# Fitting a minibinder to the toxin YafQ

How can a small protein cover a surface that mixes oily side chains with lysines and arginines, and helices with strands? It must bury the oily groups without stranding charges or backbone groups that lose their water. That is the problem posed by this site on the bacterial mRNA interferase toxin YafQ.

Target sequence: MRQPRYSSQFKRDVKSAQKRGKDMNKLKVLMRLLIDNRPLPANYQDHLLRGEWKAFRDAHIEPDWLLIYKVVGDVVRFERTGRHSDLFDE

Starting binder, 90 residues: MTKEEREKRKRVLIDAIELIVFAKSDEEEKKILKEFEDLIYEKAGDKADKFMKSLKSILNLPDGEEFEELMNFFYEEFPKLKKIAKKFNQ

Backbone model:
């Protein structure tokens, strides 16, 4: 089981997602898989990011609801969550 | 302690931290932290300041300490922690 860490921006992102009416249980399920060091089902489309997010990973809770996270040793850091446009300013 | 027992105790700490992380607003987050502070200062004796510091560091990527001591503390105080969790049922 990995040690979780949570960025300050992640907490704010969670509050924003809650205001949009998103189902927090979906996010919690994905986070628990990552904390438990369990394989992610293929439908999450988990993949490495590039550029300024180099070494971070992106997993899809829903088609336009992403979790950005990083694993270093036995630590998993939850960095951001939200819509693609909000996270990547595209 | 068995691997299964350690994972059980770690889950209790993670669930407690999730109350803070998934707080719906800054105001609710402050109320949850106050409940944890009251519990820690009631039961942790000399370790209270250290446990508060450790709890806050787990929420951010600082030089957090003594994850295991905090884990064992919340496991020992599980009945009170459960009451706090019910108060902020999400």
């Amino acid at each position: 089981m990995r040690q979780p860490r949570y960025s300050s921006q992640f907490k704010r992102d969670v509050k924003s997602a809650q205001k949009r009416g998103k189902d927090m249980n979906k996010l919690k399920v994905l986070m628990r898989l990552l904390i438990d060091n369990r394989p992610l089902p293929a439908n999450y489309q988990d993949h490495l990011l590039r550029g300024e997010w180099k070494a971070f990973r992106d997993a899809h809770i829903e088609p336009d609801w992403l979790l950005i996270y990083k694993v270093v040793g036995d630590v998993v850091r939850f960095e951001r969550t939200g819509r693609h446009s909000d996270l990547f300013d595209e | 302690m068995t691997k299964e027992e350690r994972e059980k105790r770690k889950r209790v700490l993670i669930d407690a931290i999730e109350l803070i992380v998934f707080a719906k607003s800054d105001e609710e987050e402050k109320k949850i932290l106050k409940e944890f502070e009251d519990l820690i200062y009631e039961k942790a004796g000399d370790k209270a300041d250290k446990f508060m510091k450790s709890l806050k560091s787990i929420l951010n990527l600082p030089d957090g300490e003594e994850f295991e001591e905090l884990m064992n503390f919340f496991y020992e105080e599980f009945p009170k922690l459960k009451k706090i969790a019910k108060k902020f049922n999400q």

Every structure and binding outcome here is a computed prediction, not a measurement. Each variant is made from, and compared with, the current lead, initially the starting binder. Substitutions always belong to the binder.

## Glu7Gln/Glu29Gly

What follows from removing two acidic side chains?

Result: Glu7Gln/Glu29Gly greatly underperforms in silico. Position 7, in helix 1, loosens against target Met1, while position 29, in helix 2, loses salt bridges to target Lys11 and Lys15. Lost charge pairing is a plausible cause, but neither substitution is isolated.

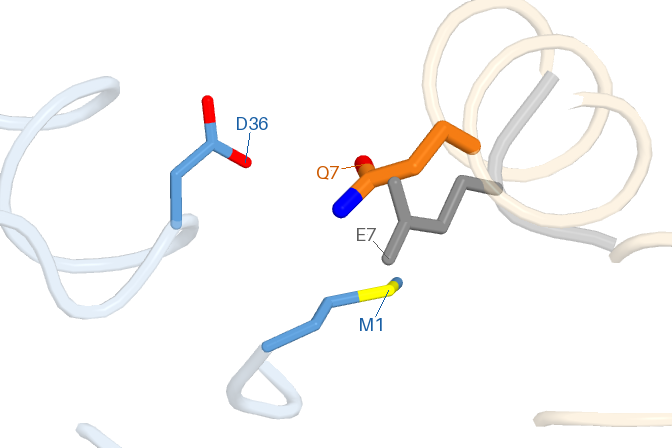
Glu7Gln with target Met1 and Asp36, showing the old side chain in gray, the new in orange and target residues in blue. In every panel, a dashed line is a polar contact in that particular model; a bond that most other predictions lack is treated as absent in the text.

## Lys24Arg

Does the type of positive charge matter in this loop?

Result: Lys24Arg performs comparably in silico. Arginine rests against target Gln18, which lysine only grazed, while binder Asp15 loses its salt bridge to target Arg32. The lead stays.

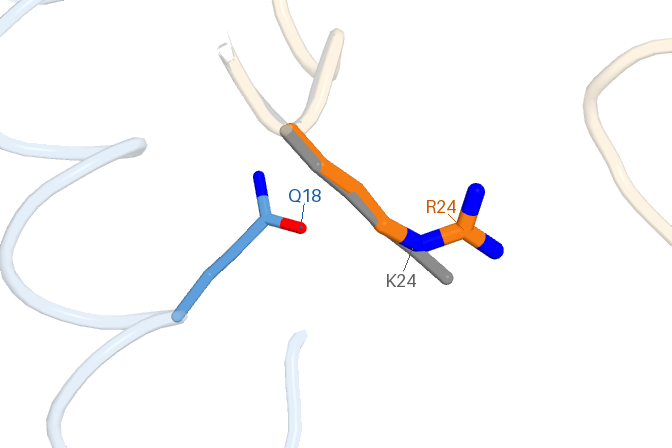
Lys24Arg with target Gln18.

## Phe22Tyr

What does a hydroxyl do on this helix 1 ring?

Result: Phe22Tyr is expected to reduce affinity sharply. The ring still meets target Val14, Met24 and Lys28 but loses Leu27 and Met31. This largely hydrophobic pocket probably accommodates a polar tip poorly.

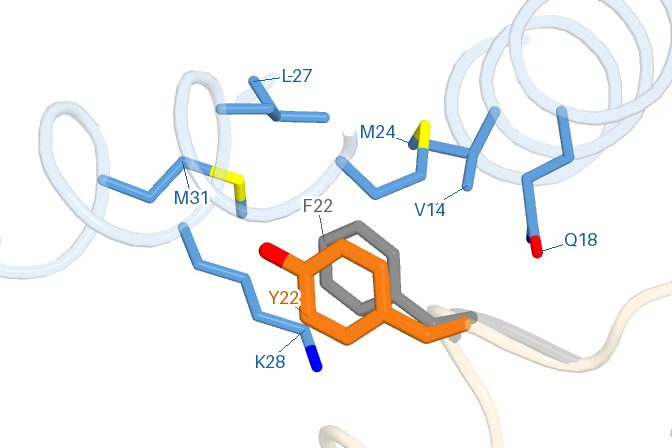
Phe22Tyr with target Val14, Met24, Leu27, Lys28 and Met31.

## Leu61Ala/Pro62Lys

How does a loop respond to trimming leucine and replacing proline?

Result: Leu61Ala/Pro62Lys outperforms in silico and becomes the current lead. Leu61 only brushed target Arg5. Ala61 nestles against target Arg5, Tyr6 and Ser7, hydrogen bonding through its backbone to Arg77 and the Tyr6 backbone. Lys62 adds a backbone hydrogen bond to target Arg5, where proline had no lasting contact. Together they may let the loop approach the target strand.

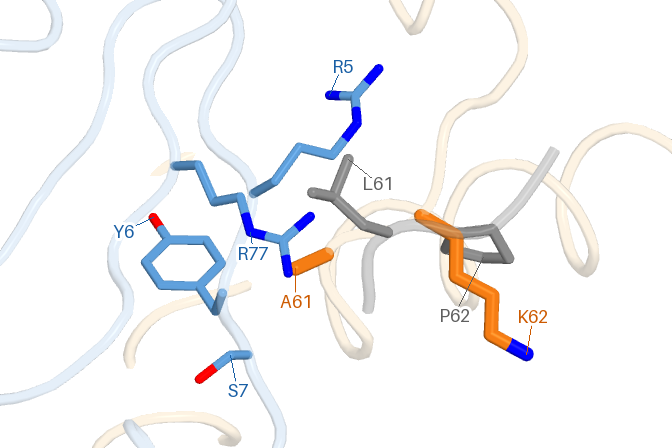
Leu61Ala/Pro62Lys with target Arg5, Tyr6, Ser7 and Arg77.

## Lys62Leu

Does the new lysine's charge matter?

Result: Lys62Leu leaves predicted affinity about level and is not kept. The backbone hydrogen bond to target Arg5 persists, suggesting the charge is dispensable.

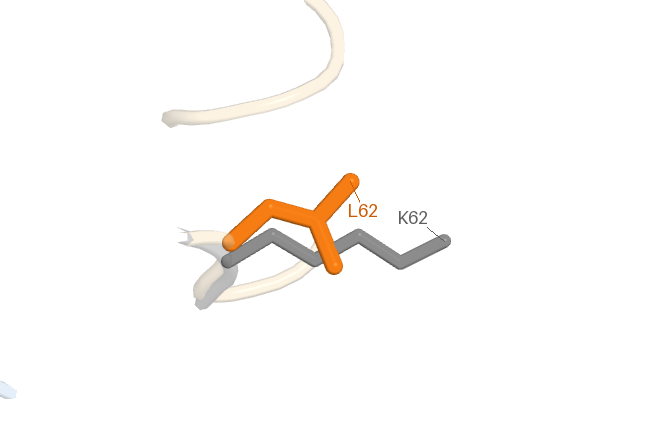
Lys62Leu, with no target residue near enough to draw.

## Ser25Asp

What does a negative charge do at this loop position?

Result: Ser25Asp roughly matches the current lead in silico and is set aside. Like serine, aspartate only skims target Lys15.

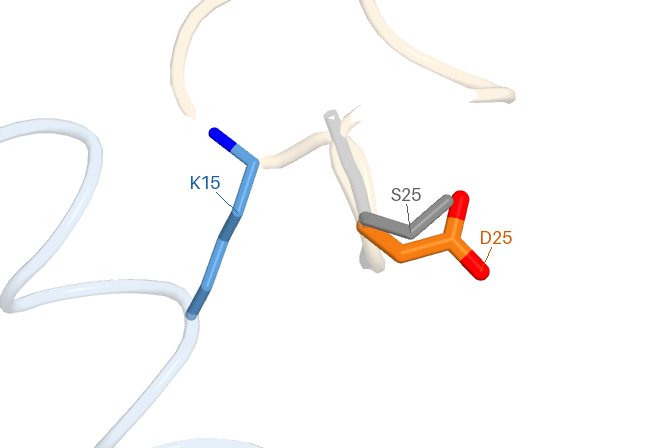
Ser25Asp with target Lys15.

## Ser25Arg

And a positive charge?

Result: Ser25Arg underperforms severely in silico. No reliable binding arrangement emerges, so its contacts are unknown. Since serine and aspartate both fit, arginine's bulk or repulsion from target Lys15 may be responsible.

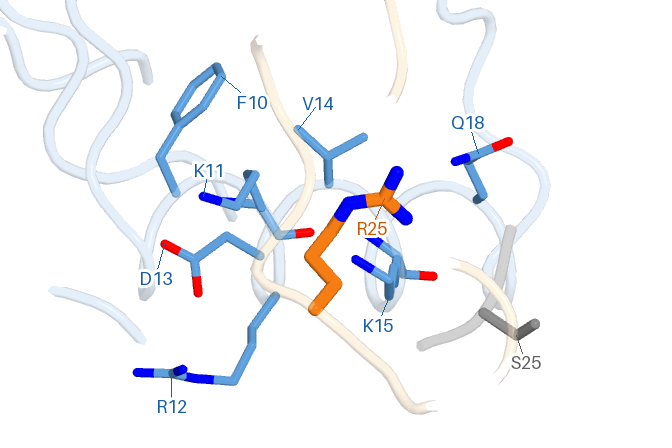
Ser25Arg overlaid on the lead's pose, with target Lys11, Val14, Lys15 and Gln18.

## Asp26Lys/Phe67Trp

What if a charge reverses and a ring grows?

Result: Asp26Lys/Phe67Trp has little predicted effect and is not retained. Helix 2 loses the salt bridge from Asp26 to target Lys15, while Trp67 in helix 4 covers target Gln3 and Pro4 as phenylalanine did. That bridge appears expendable.

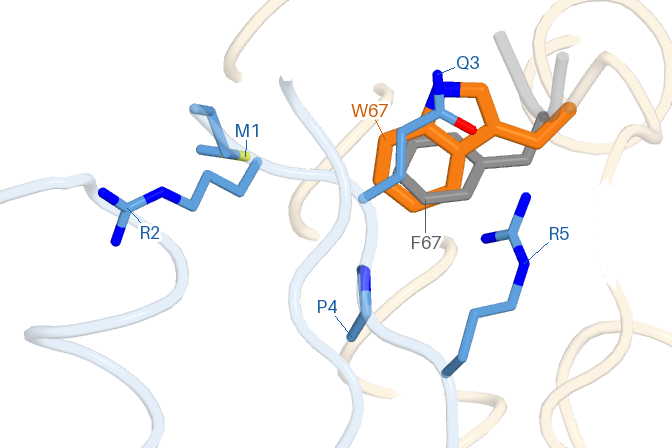
Phe67Trp with target Met1 through Arg5.

## Val21Glu/Phe67Gln

How do polar residues fare at two hydrophobic positions?

Result: Val21Glu/Phe67Gln is expected to reduce affinity greatly, and its placement is uncertain. In the lead, Val21 in helix 1 lies against target Tyr6, Phe10 and Lys11, and binder Phe67 against target Gln3 and Pro4. Burying polar groups at either spot could be costly.

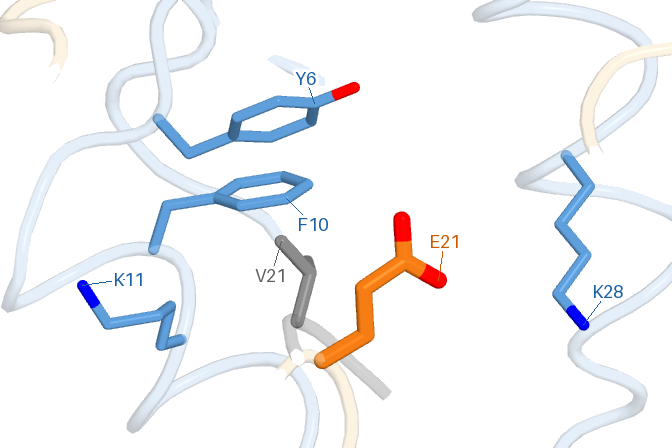
Val21Glu overlaid on the lead's pose, with target Tyr6, Phe10, Lys11 and Lys28.

## Phe67Tyr

What does a hydroxyl do on the helix 4 ring?

Result: Phe67Tyr is about neutral in silico, so the lead stands. Tyrosine keeps target Gln3 but loses Pro4. This position seems to accept various aromatic rings.

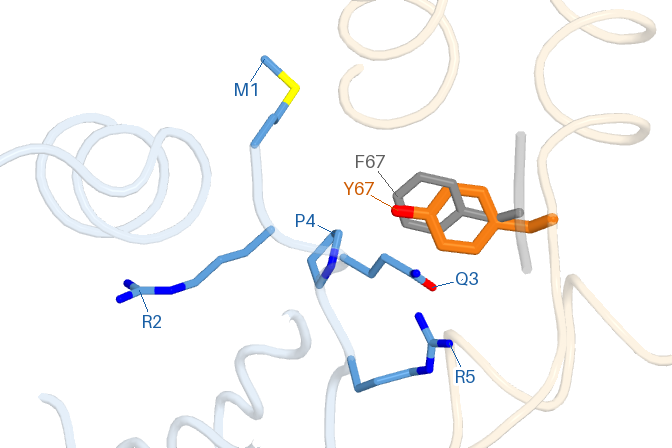
Phe67Tyr with target Met1 through Arg5.

## Ala61Arg

How does a long, charged residue fare beside the target strand?

Result: Ala61Arg underperforms in silico. Arginine gains a salt bridge to target Glu79 but approaches the positive Arg77, and binder positions 60 and 61 both lose backbone pairing with target Tyr6. The new bridge apparently cannot compensate.

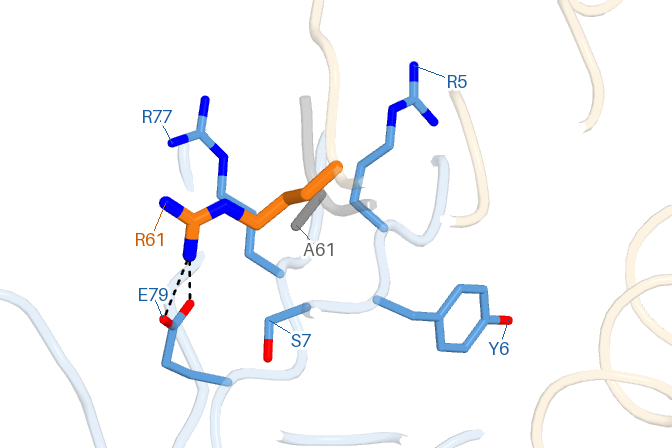
Ala61Arg with target Arg5, Tyr6, Ser7, Arg77 and Glu79.

## Asp26Asn/Glu66Lys

What if one acid turns neutral and another positive?

Result: Asp26Asn/Glu66Lys ties with the current lead in silico and is not adopted. Position 26 gives up its salt bridge to target Lys15. Loop position 66, previously just grazing target Gln3, now rests on it and pairs with target Asp74. The changes may offset each other.

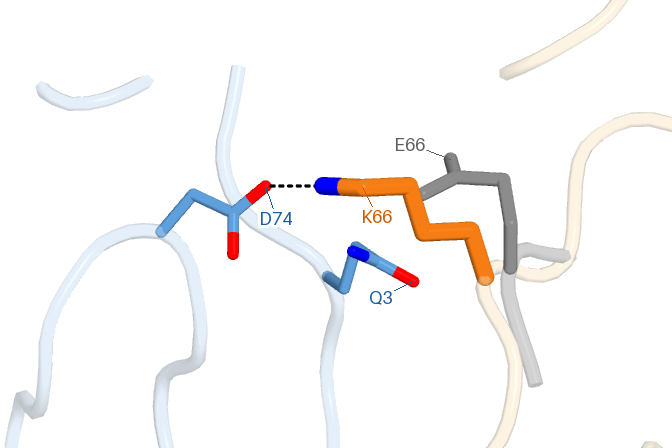
Glu66Lys with target Gln3 and Asp74.

## Ile58Val/Glu65Gly

What comes of shortening side chains in helix 3 and the following loop?

Result: Ile58Val/Glu65Gly leaves expected affinity similar, and the lead holds. Valine preserves isoleucine's packing and backbone pairing with target Tyr6, while glycine sheds only marginal contacts with target Gln3 and Arg5.

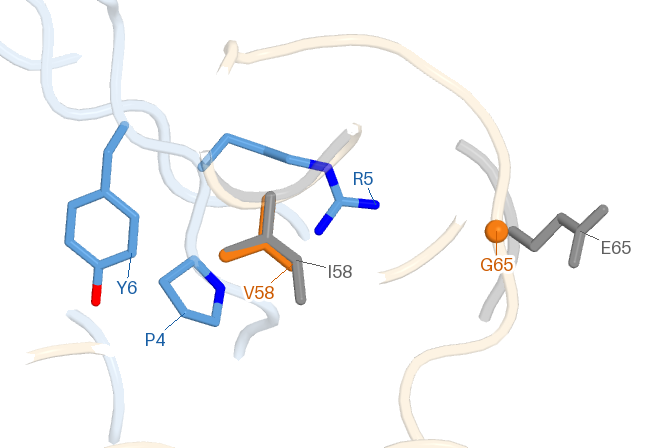
Ile58Val/Glu65Gly with target Pro4, Arg5 and Tyr6.

## Met71Ala

What does trimming a helix 4 methionine do?

Result: Met71Ala is expected to enhance affinity and is carried forward. Neither residue makes lasting contact with the target, although binder Glu7 now meets target Met1, and binder Ile58 meets target Arg5. Internal repacking is possible, but the contacts offer no direct explanation.

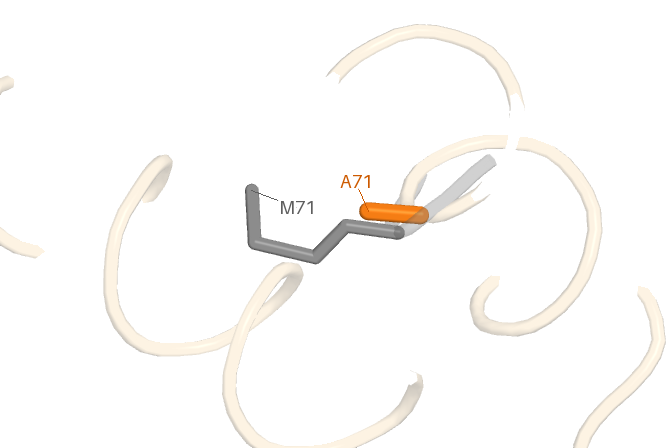
Met71Ala, with no target residue near enough to draw.

## Ser57Ala/Gly64Val

How do two more hydrophobic residues fare in helix 3 and its loop?

Result: Ser57Ala/Gly64Val outperforms in silico, becoming the current lead. Val64 leans on target Arg5, where glycine had no steady contact, while position 57 still only brushes that arginine. Binder Glu29 also regains its salt bridge to target Lys11. Valine's packing may help, as may alanine's preference for helices.

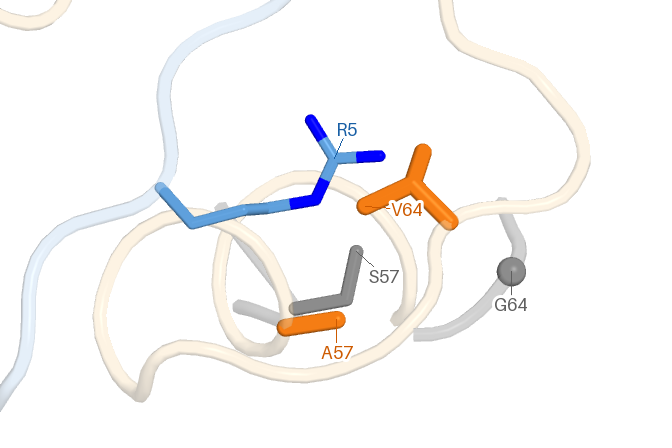
Ser57Ala/Gly64Val with target Arg5.

## Ala61Asp/Lys62Pro

What happens when an acid enters the loop and proline returns?

Result: Ala61Asp/Lys62Pro underperforms by a wide margin in silico. Asp61 hardly reaches target Arg5 and Arg77, and binder positions 60 and 61 lose backbone pairing with target Tyr6. Pro62 retains the hydrogen bond to target Arg5. Either substitution could distort the loop.

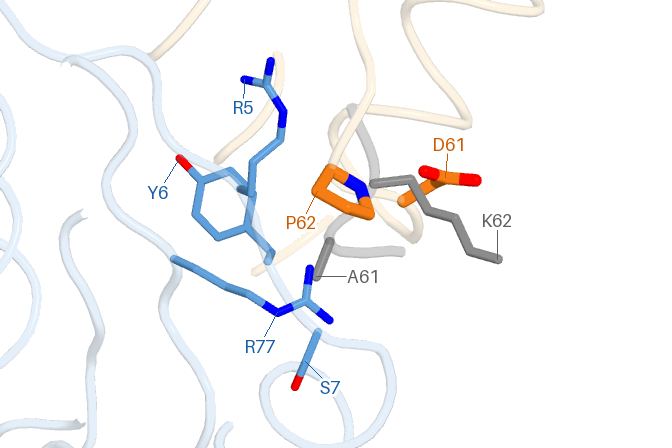
Ala61Asp/Lys62Pro with target Arg5, Tyr6, Ser7 and Arg77.

## Ala61Leu/Val64Gly

What if two loop positions revert to their starting residues?

Result: Ala61Leu/Val64Gly is expected to reduce affinity. Leucine keeps backbone pairing with target Tyr6 and adds packing against it and Arg5, while glycine loses valine's contact with target Arg5. That loss or leucine's bulk could explain the decline.

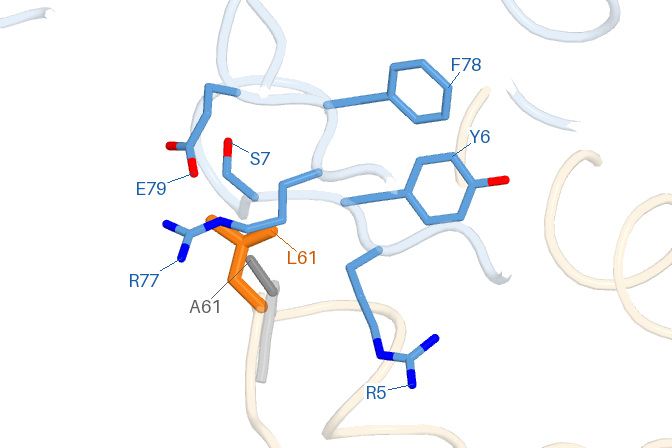
Ala61Leu with target Arg5, Tyr6, Ser7 and Arg77.

## Glu7Ala/Phe22Ser

How does helix 1 respond to two smaller side chains?

Result: Glu7Ala/Phe22Ser heavily underperforms in silico, with no dependable placement on the target. In the lead, Glu7 touches target Met1 and Phe22 fills the pocket around target Leu27 and Met31. Emptying that pocket is the likelier cause, given Phe22Tyr, though this pair cannot prove it.

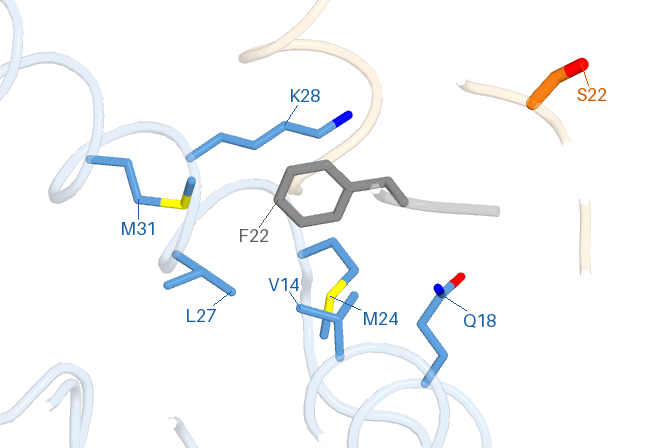
Phe22Ser overlaid on the lead's pose, with target Val14, Met24, Leu27 and Met31.

## Glu7Tyr/Glu18Gln

What if a ring and an amide replace two helix 1 acids?

Result: Glu7Tyr/Glu18Gln performs much like the current lead in silico and is not kept. Tyr7 retains target Met1 and adds a hydrogen bond to target Asp36, without evident benefit. Position 18 stays in only glancing contact with target Tyr6 and Lys28.

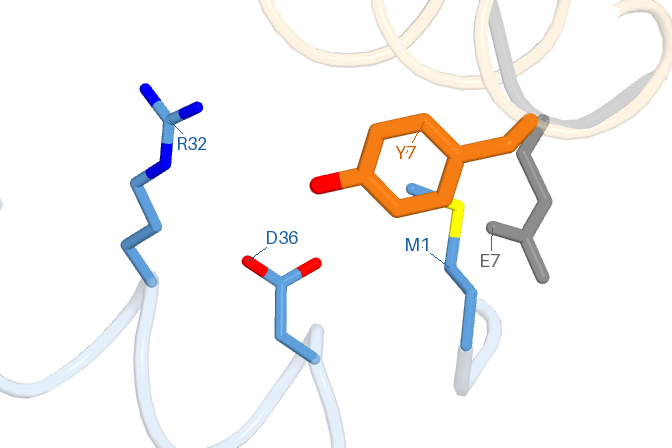
Glu7Tyr with target Met1, Arg32 and Asp36.

## What YafQ wants from a binder

The best design carries Ser57Ala/Leu61Ala/Pro62Lys/Gly64Val/Met71Ala and far outperforms the start in silico.

Final sequence: MTKEEREKRKRVLIDAIELIVFAKSDEEEKKILKEFEDLIYEKAGDKADKFMKSLKAILNAKDVEEFEELANFFYEEFPKLKKIAKKFNQ

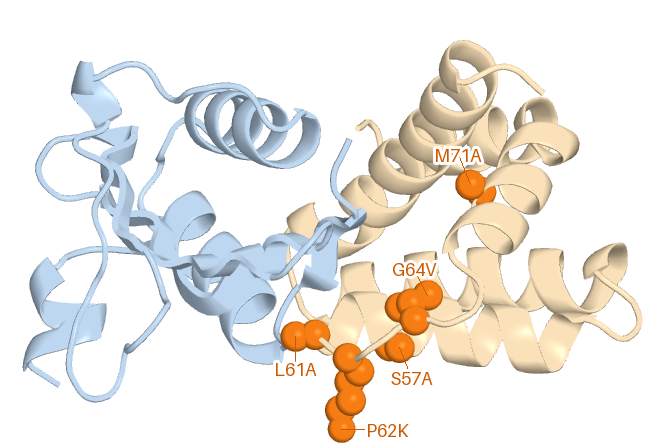
The final complex, with the target pale blue, the binder pale orange and side chains that differ from the start as orange spheres.

The predictions favor a hydrophobic face on binder helix 1, with Phe22 in the pocket formed by target Val14, Met24, Leu27, Lys28 and Met31, supported by binder Ile14, Ile17 and Val21. They also favor backbone pairing from binder positions 58, 60 and 61 to target Tyr6. The best designs have a small alanine at 61, lysine or leucine at 62, and alanine at 71, whose benefit seems indirect. Ala57 and Val64 are favored as a pair.

Binder Glu29, facing target Lys11 and Lys15, looks worth keeping, whereas binder Asp26 appears replaceable, and position 67 accepts phenylalanine, tyrosine or tryptophan. The predictions argue against tyrosine at binder position 22 and arginine at 25 or 61. Paired substitutions also cast suspicion on glutamate at 21, serine at 22, glycine at 29, aspartate or leucine at 61, and proline at 62. Overall, they favor preserving the pocket fit and backbone pairing over adding peripheral contacts.